The target is a C2 domain-containing protein from Nocardia, possibly just one domain of it: MIVWFLAAELGTYSLAQETVMAEINLVLSAQDLPDTDTVGETDPYLKLYVQRAGSWVLATMTEIQKNNLNPRYAPCVVDVGDGEGSALRIEVWDHDRMGSDELVGKAELSVSEFLRAGGNVTLSLPGGGRITVVRE

The starting binder was a 120-residue nanobody (VHH): QVQLQESGGGLVQPGGSLRLSCAASGFKFSSNFMNWVRQAPEKGLEWVSAISGNSGTPYYKDSVKGRFTVSRDNAKNTLYLQMNSLKPEDAAQYYCAKNNGRGAFSYEYRGQGTQVTVSS

Here is the predicted structure of the unmutated complex.
């Protein structure tokens, strides 16, 4: 259960320091990720960021799925704050066996719109492929 | 204080079965995703299975799907993993785990683990 305390509504608090943070459970997958032309295989993993006060804060990362253009990842928990003004950024990275990891693509979604839509969305990546985000 | 305690590991032959249990306390078990993760001696932590709190929906790593069954008993705050058709590559220390949605690491809260050994 997510509980909000609105100090301004009560007028009795000098500072509303206690915010009940919203944690949501997400199941992430991707489909048809672009095959890189680097030697070896595409080994995708995801980084999830939550936007707070205009800044992106890393919330979690998935495991690496070796040689998989259609990965399905372990469920994760993300703290999305108040939810109404928050956004999620999901970045797809290819783990590079010989050097630095490469960003494959990224997508962003509004947390409030995601939840209002029933918590199941598929986002297109600009360079090809899709990310599916499901709230459990 | 999150507390998780795994049990039910042991030595089994290939093709055998084991049932792992995880007793949980210190958090609202019924509202949390619970995970099974494992670690073999030369490998990092590997996610195996999860089950949602509200719907009881199970999730599996591809290599265990059809062989492992995750379940939970929210009245007893207990997580289970039924492991059938065990293979040598399943040998590992198994942990039940929860994460708090912070930082770059999932599975920050886990127990001491229980050892599963698969050998003839």
């Amino acid at each position: 259960m997510i509980v909000w305390f609105l100090a301004a509504e009560l007028g009795t608090y000098s500072l509303a320091q206690e915010t009940v943070m919203a944690e949501i459970n997400l199941v992430l997958s991707a489909q048809d990720l672009p095959d890189t032309d680097t030697v070896g295989e595409t080994d995708p993993y995801l980084k999830l960021y939550v936007q707070r006060a205009g800044s992106w804060v890393l919330a979690t990362m998935t495991e690496i799925q070796k040689n998989n253009l259609n990965p399905r990842y372990a469920p994760c928990v993300v703290d999305v704050g108040d939810g109404e003004g928050s956004a999620l950024r999901i970045e797809v990275w290819d783990h590079d066996r010989m050097g630095s990891d490469e960003l494959v693509g990224k997508a962003e979604l509004s947390v409030s719109e995601f939840l209002r839509a029933g918590g199941n969305v598929t986002l297109s990546l600009p360079g090809g492929g899709r990310i599916t985000v499901v709230r459990e | 204080q999150v507390q998780l305690q795994e049990s039910g590991g042991g030595l089994v032959q290939p093709g055998g079965s084991l049932r792992l249990s995880c007793a949980a306390s210190g958090f609202k078990f019924s509202s949390n995703f619970m995970n099974w993760v494992r670690q073999a001696p030369e490998k990092g932590l590997e996610w195996v299975s999860a089950i949602s709190g509200n719907s009881g929906t199970p999730y599996y790593k591809d290599s265990v799907k059809g062989r492992f069954t995750v379940s939970r008993d929210n009245a007893k705050n207990t997580l289970y993993l039924q492991m059938n058709s065990l293979k040598p590559e399943d040998a590992a220390q198994y942990y039940c785990a929860k994460n708090n949605g912070r930082g770059a690491f999932s599975y920050e809260y886990r127990g001491q683990g229980t050892q599963v050994t698969v050998s003839s």

The site spanned several target strands and nearby loops. Target Pro75 sat in the middle, contacted by the binder's Phe33 (CDR1), Trp47 (framework), Ala50 and Tyr59 (both CDR2). Tyr59 also hydrogen-bonded to target Glu136. CDR3 lay against target Thr60, Met61 and Val77, and salt bridges joined binder Asp62 to target Arg72 and binder Arg102 to target Asp79.

Numbering is sequential along each chain and follows no antibody scheme. Every structure and binding outcome here comes from computation, not experiment.

## Mutant 1: R102V

R102V, in CDR3, ranked far worse than the starting design. Arg102 had paired with target Asp79, and with valine there the binder could not be placed reliably. A short, uncharged side chain cannot make that salt bridge, which probably contributed.

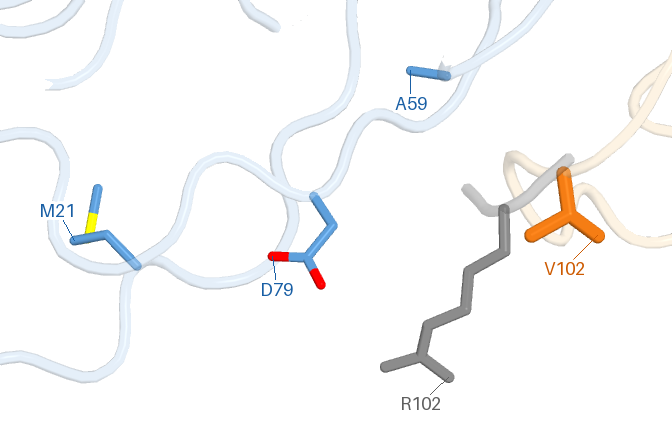
R102V beside target Met21, Ala59 and Asp79, with the old side chain gray, the new one orange and target residues blue. Throughout, dashed lines are the polar contacts of just the one model drawn; the discussion ignores those that don't recur across predictions.

## Mutant 2: R102L

Leucine at the same position was predicted to diminish binding sharply, again with no dependable binding mode. It reaches further than valine but offers nothing to a carboxylate, so extra hydrophobic length apparently could not replace the charge.

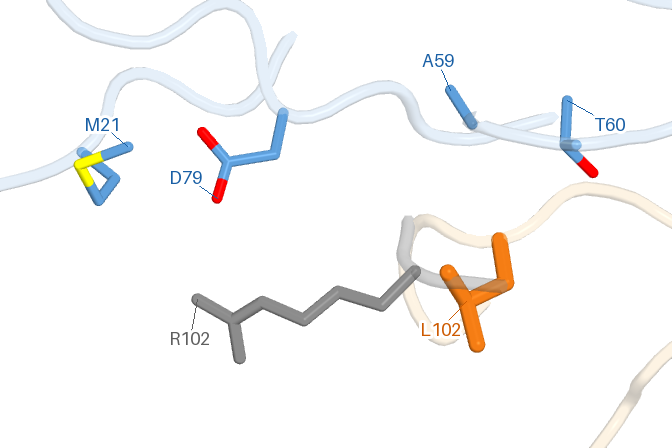
R102L with target Met21, Ala59, Thr60 and Asp79.

## Mutant 3: G101N

With G101N, also in CDR3, predicted binding was stronger. Gly101 had only grazed target Ala59, Val77 and Asp79. Asn101 hydrogen-bonded to the backbone of target Met61, rested against Cys76, and made backbone-to-backbone hydrogen bonds with Pro75 and Val77. Binder Arg102 also gained contact with target Val77, and binder Gly103 added a backbone hydrogen bond to target Thr60.

Asparagine's amide suits exposed backbone, and replacing a flexible glycine may have helped the loop settle along the target strand. In this model, Arg102's salt bridge went to target Glu23 instead of Asp79. G101N became the best design so far and was carried forward.

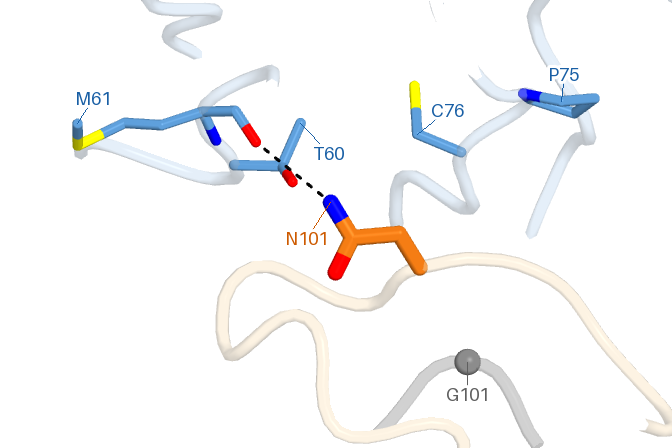
G101N among target Thr60, Met61, Pro75 and Cys76.

## Mutant 4: R102F

Adding R102F to the G101N design was predicted to be highly damaging. Arginine had both paired with target Glu23 and leaned on Val77, whereas phenylalanine gave no convincing complex. A ring could in principle supply the packing, which suggests that the charge was the harder part to replace.

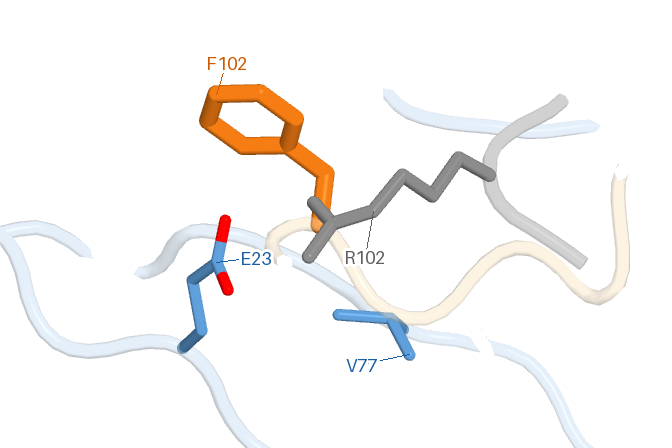
R102F near target Glu23 and Val77.

## Mutant 5: R102G

R102G ranked much worse than the best design so far, and the binder's placement became uncertain. Glycine removes the whole side chain that had reached target Glu23 and Val77, and it may also have loosened CDR3.

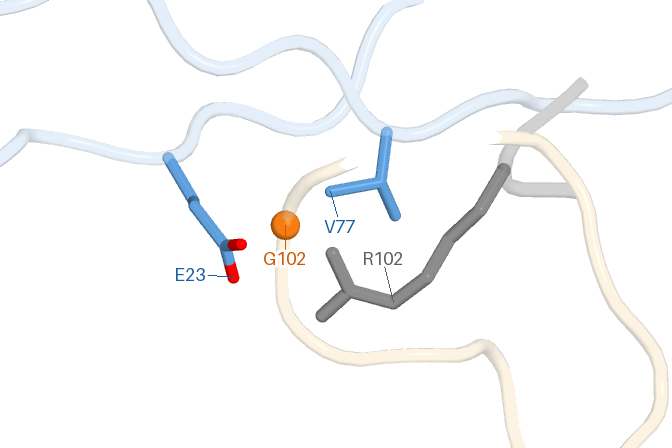
R102G with target Glu23 and Val77.

## Mutant 6: S52Y

In CDR2, S52Y made predicted binding far weaker. Ser52 had only brushed target Glu136, yet the tyrosine mutant had no trustworthy docked arrangement. So slight a contact does not explain the result, though there may have been too little room for a ring.

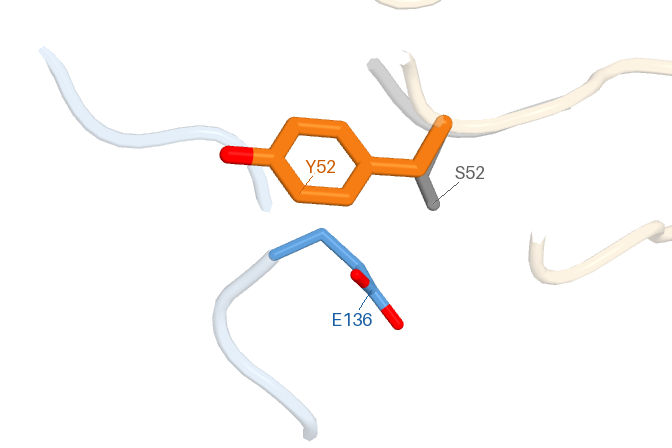
S52Y beside target Glu136.

## Mutant 7: A50I

The CDR2 mutation A50I was predicted to diminish binding severely. Alanine's methyl group had sat directly against target Pro75, and no reliable complex emerged with isoleucine. Both residues are nonpolar, so the likely problem was branched bulk holding the surfaces apart.

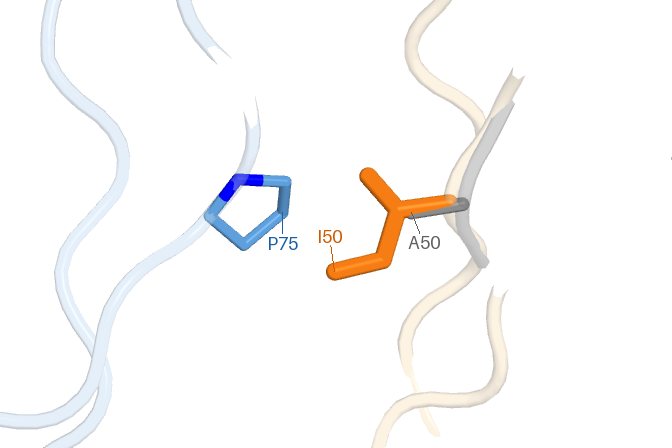
A50I next to target Pro75.

## Mutant 8: Y59L

Y59L, further along CDR2, ranked far worse. Tyr59 had lain against target Val27 and Glu136 and hydrogen-bonded to the latter. Leu59 kept Val27 and touched target Pro75, but lost Glu136.

Elsewhere, the salt bridges from binder Asp62 to target Arg72 and binder Arg102 to target Glu23 disappeared, as did binder Asn101's contact with target Cys76. Binder Phe33 picked up target Val27, while binder Asn99 and Asn101 gained hydrogen bonds to the target's Pro75 backbone and Glu23, respectively. These gains evidently did not compensate, and the tyrosine may have helped position the whole binder.

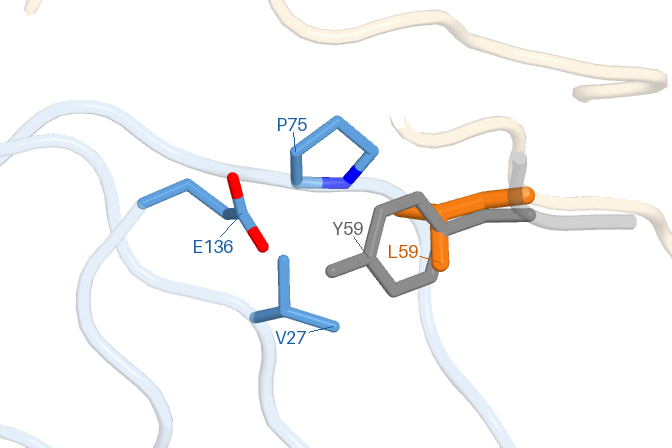
Y59L with target Val27, Pro75 and Glu136.

## Mutant 9: T57E

Predicted binding was much weaker with T57E in CDR2. Thr57 had made only glancing contact with target Glu136, and the mutant found no well-defined position. Repulsion between the new carboxylate and Glu136 is a plausible cause.

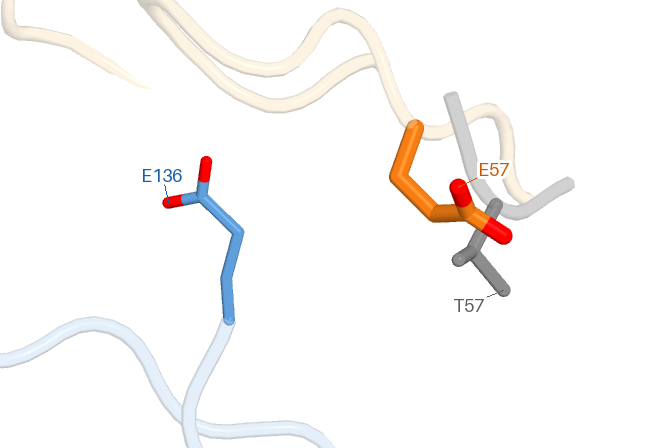
T57E near target Glu136.

## Mutant 10: S55Y

S55Y, in the same loop, was predicted to be very damaging. Ser55 had hydrogen-bonded to target Glu136, whereas Tyr55 made no consistent contact with the target. Binder Arg102 also lost target Glu23 and Val77, and binder Asn101 traded its packing against target Cys76 for a hydrogen bond to Glu23. Tyrosine keeps a hydroxyl, but probably holds it too far out to do serine's job.

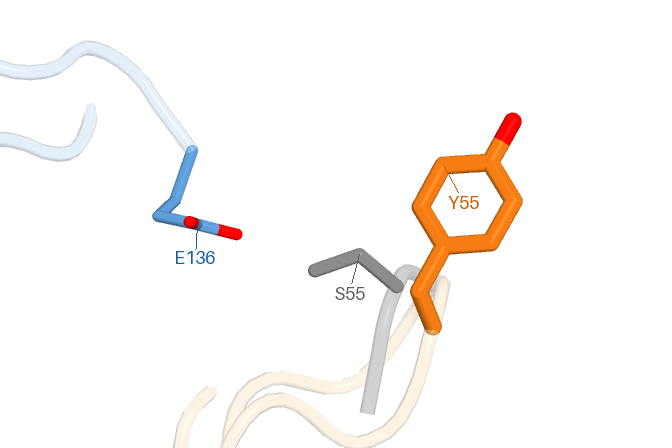
S55Y with target Glu136.

## Mutant 11: F33Q

The CDR1 mutation F33Q ranked far worse. Phe33 had covered target Asn25, Pro75 and Glu136, and with glutamine the complex could not be modelled with confidence. A polar amide is presumably a poor partner for proline's nonpolar ring.

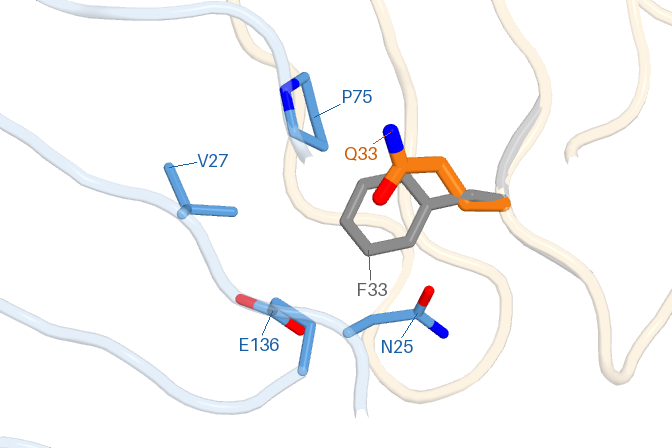
F33Q among target Asn25, Val27, Pro75 and Glu136.

## Mutant 12: Y59N

Y59N was predicted to diminish binding greatly and left the binder without a clear orientation. Asparagine can form hydrogen bonds, but is probably too short to cover target Val27 and reach Glu136. Together with Y59L, this suggests the position needed both tyrosine's ring and its hydroxyl.

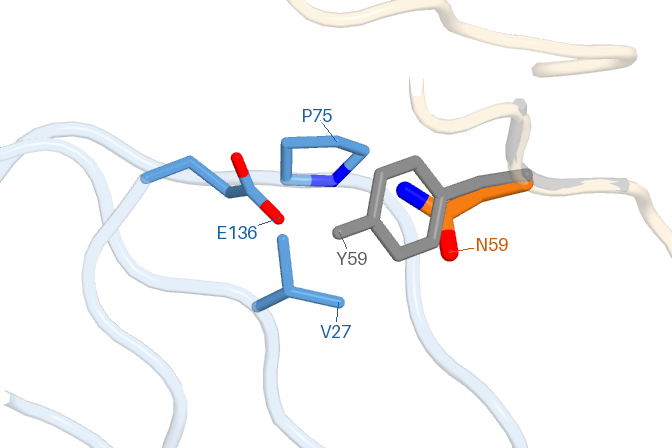
Y59N beside target Val27, Pro75 and Glu136.

## Mutant 13: F33Y

With F33Y, predicted binding was far weaker. The mutation only added a hydroxyl to the ring facing target Asn25, Pro75 and Glu136, yet no credible binding mode remained. That spot may have lacked room for the hydroxyl, or buried it without a partner.

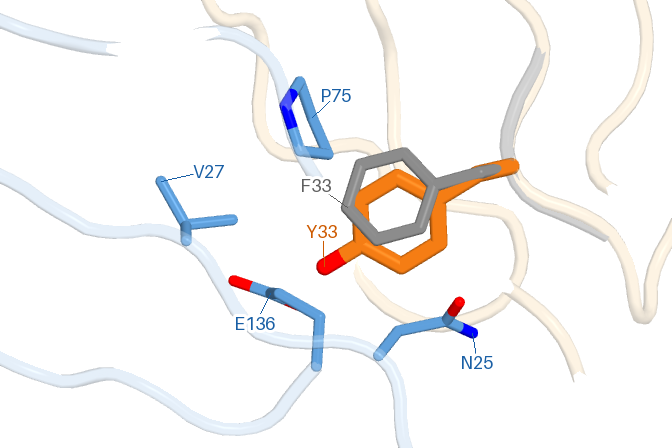
F33Y with target Asn25, Val27, Pro75 and Glu136.

## Mutant 14: F33M

F33M was predicted to boost binding. Met33 kept phenylalanine's contacts with target Pro75 and Glu136 but gave up Asn25. Binder Asp62 gained packing against target Arg72, while binder Asn101 lost it against target Cys76.

The contacts alone do not clearly explain the gain. Methionine is nonpolar, unlike glutamine, and slimmer and more flexible than either aromatic residue, so it may have fitted around the proline more easily. F33M was kept, making F33M/G101N the best design so far.

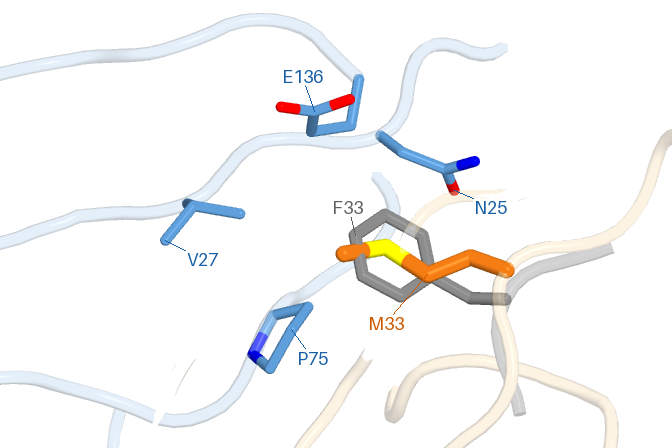
F33M near target Asn25, Val27, Pro75 and Glu136.

## Mutant 15: A50N

On that background, A50N ranked much worse. Ala50 had still been touching target Pro75, and asparagine left the binder's position unresolved. A polar replacement thus fared like the nonpolar isoleucine, pointing to size as the likely constraint.

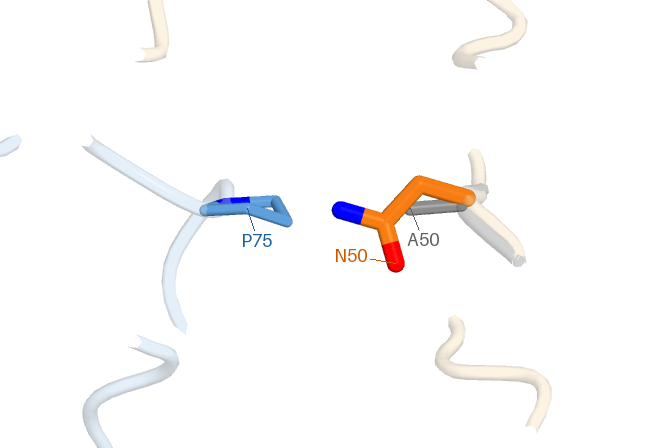
A50N beside target Pro75.

## Mutant 16: Y107R

Y107R, in CDR3, gave weaker predicted binding. Tyr107 had only skimmed target Ala74, and Arg107 found no lasting partner on the target. Binder Asp62 lost its packing against target Arg72, and target Glu23 exchanged its salt bridge with binder Arg102 for a hydrogen bond with binder Asn101. The effect was probably indirect, perhaps through the shape of CDR3.

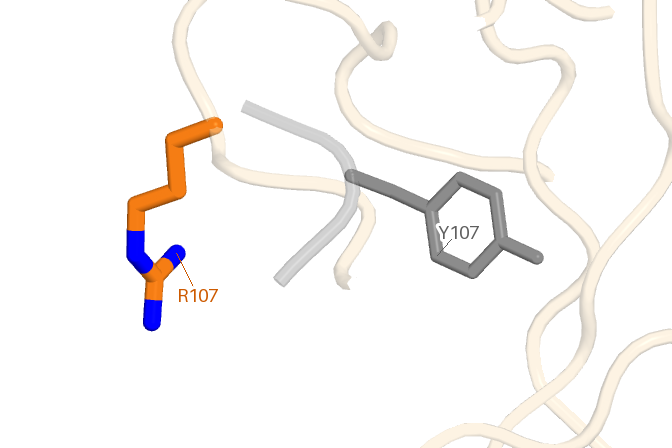
Y107R, with no target residue close enough to be drawn.

## What this target wants from a binder

The best design overall was F33M/G101N. It ranked far better than the start, although its predicted interface was only moderately confident.

Its sequence: QVQLQESGGGLVQPGGSLRLSCAASGFKFSSNMMNWVRQAPEKGLEWVSAISGNSGTPYYKDSVKGRFTVSRDNAKNTLYLQMNSLKPEDAAQYYCAKNNNRGAFSYEYRGQGTQVTVSS

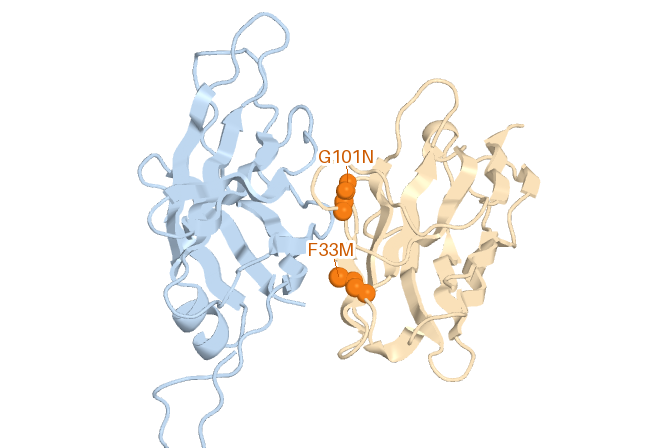
The final complex, with the target pale blue, the binder pale orange and the F33M/G101N side chains as orange spheres.

The predictions favor a snug, largely nonpolar fit around target Pro75, built from binder Met33, Trp47 and a small Ala50. Beside it, they favor binder Tyr59 spanning target Val27 and Glu136, with small hydroxyl-bearing CDR2 residues nearby. In the final model, binder Ser52 also hydrogen-bonded to that glutamate.

In CDR3, they favor Asn101, whose backbone paired with target Val77, and Arg102 within reach of a target carboxylate, Glu23 in the final model. Binder Phe105 lay against target Thr62 and Glu63, and framework Asp62 and Lys65 met target Arg72, but these positions, like Trp47, were never varied.

On the binder, the predictions argue against uncharged replacements at 102, extra bulk at 50, 52 or 55, polar-tipped side chains at 33, shorter ones at 59, an acid at 57 and arginine at 107. Positions 52, 57 and 107 had little contact with the target when they were mutated, so a light contact was no guarantee that a change would be tolerated.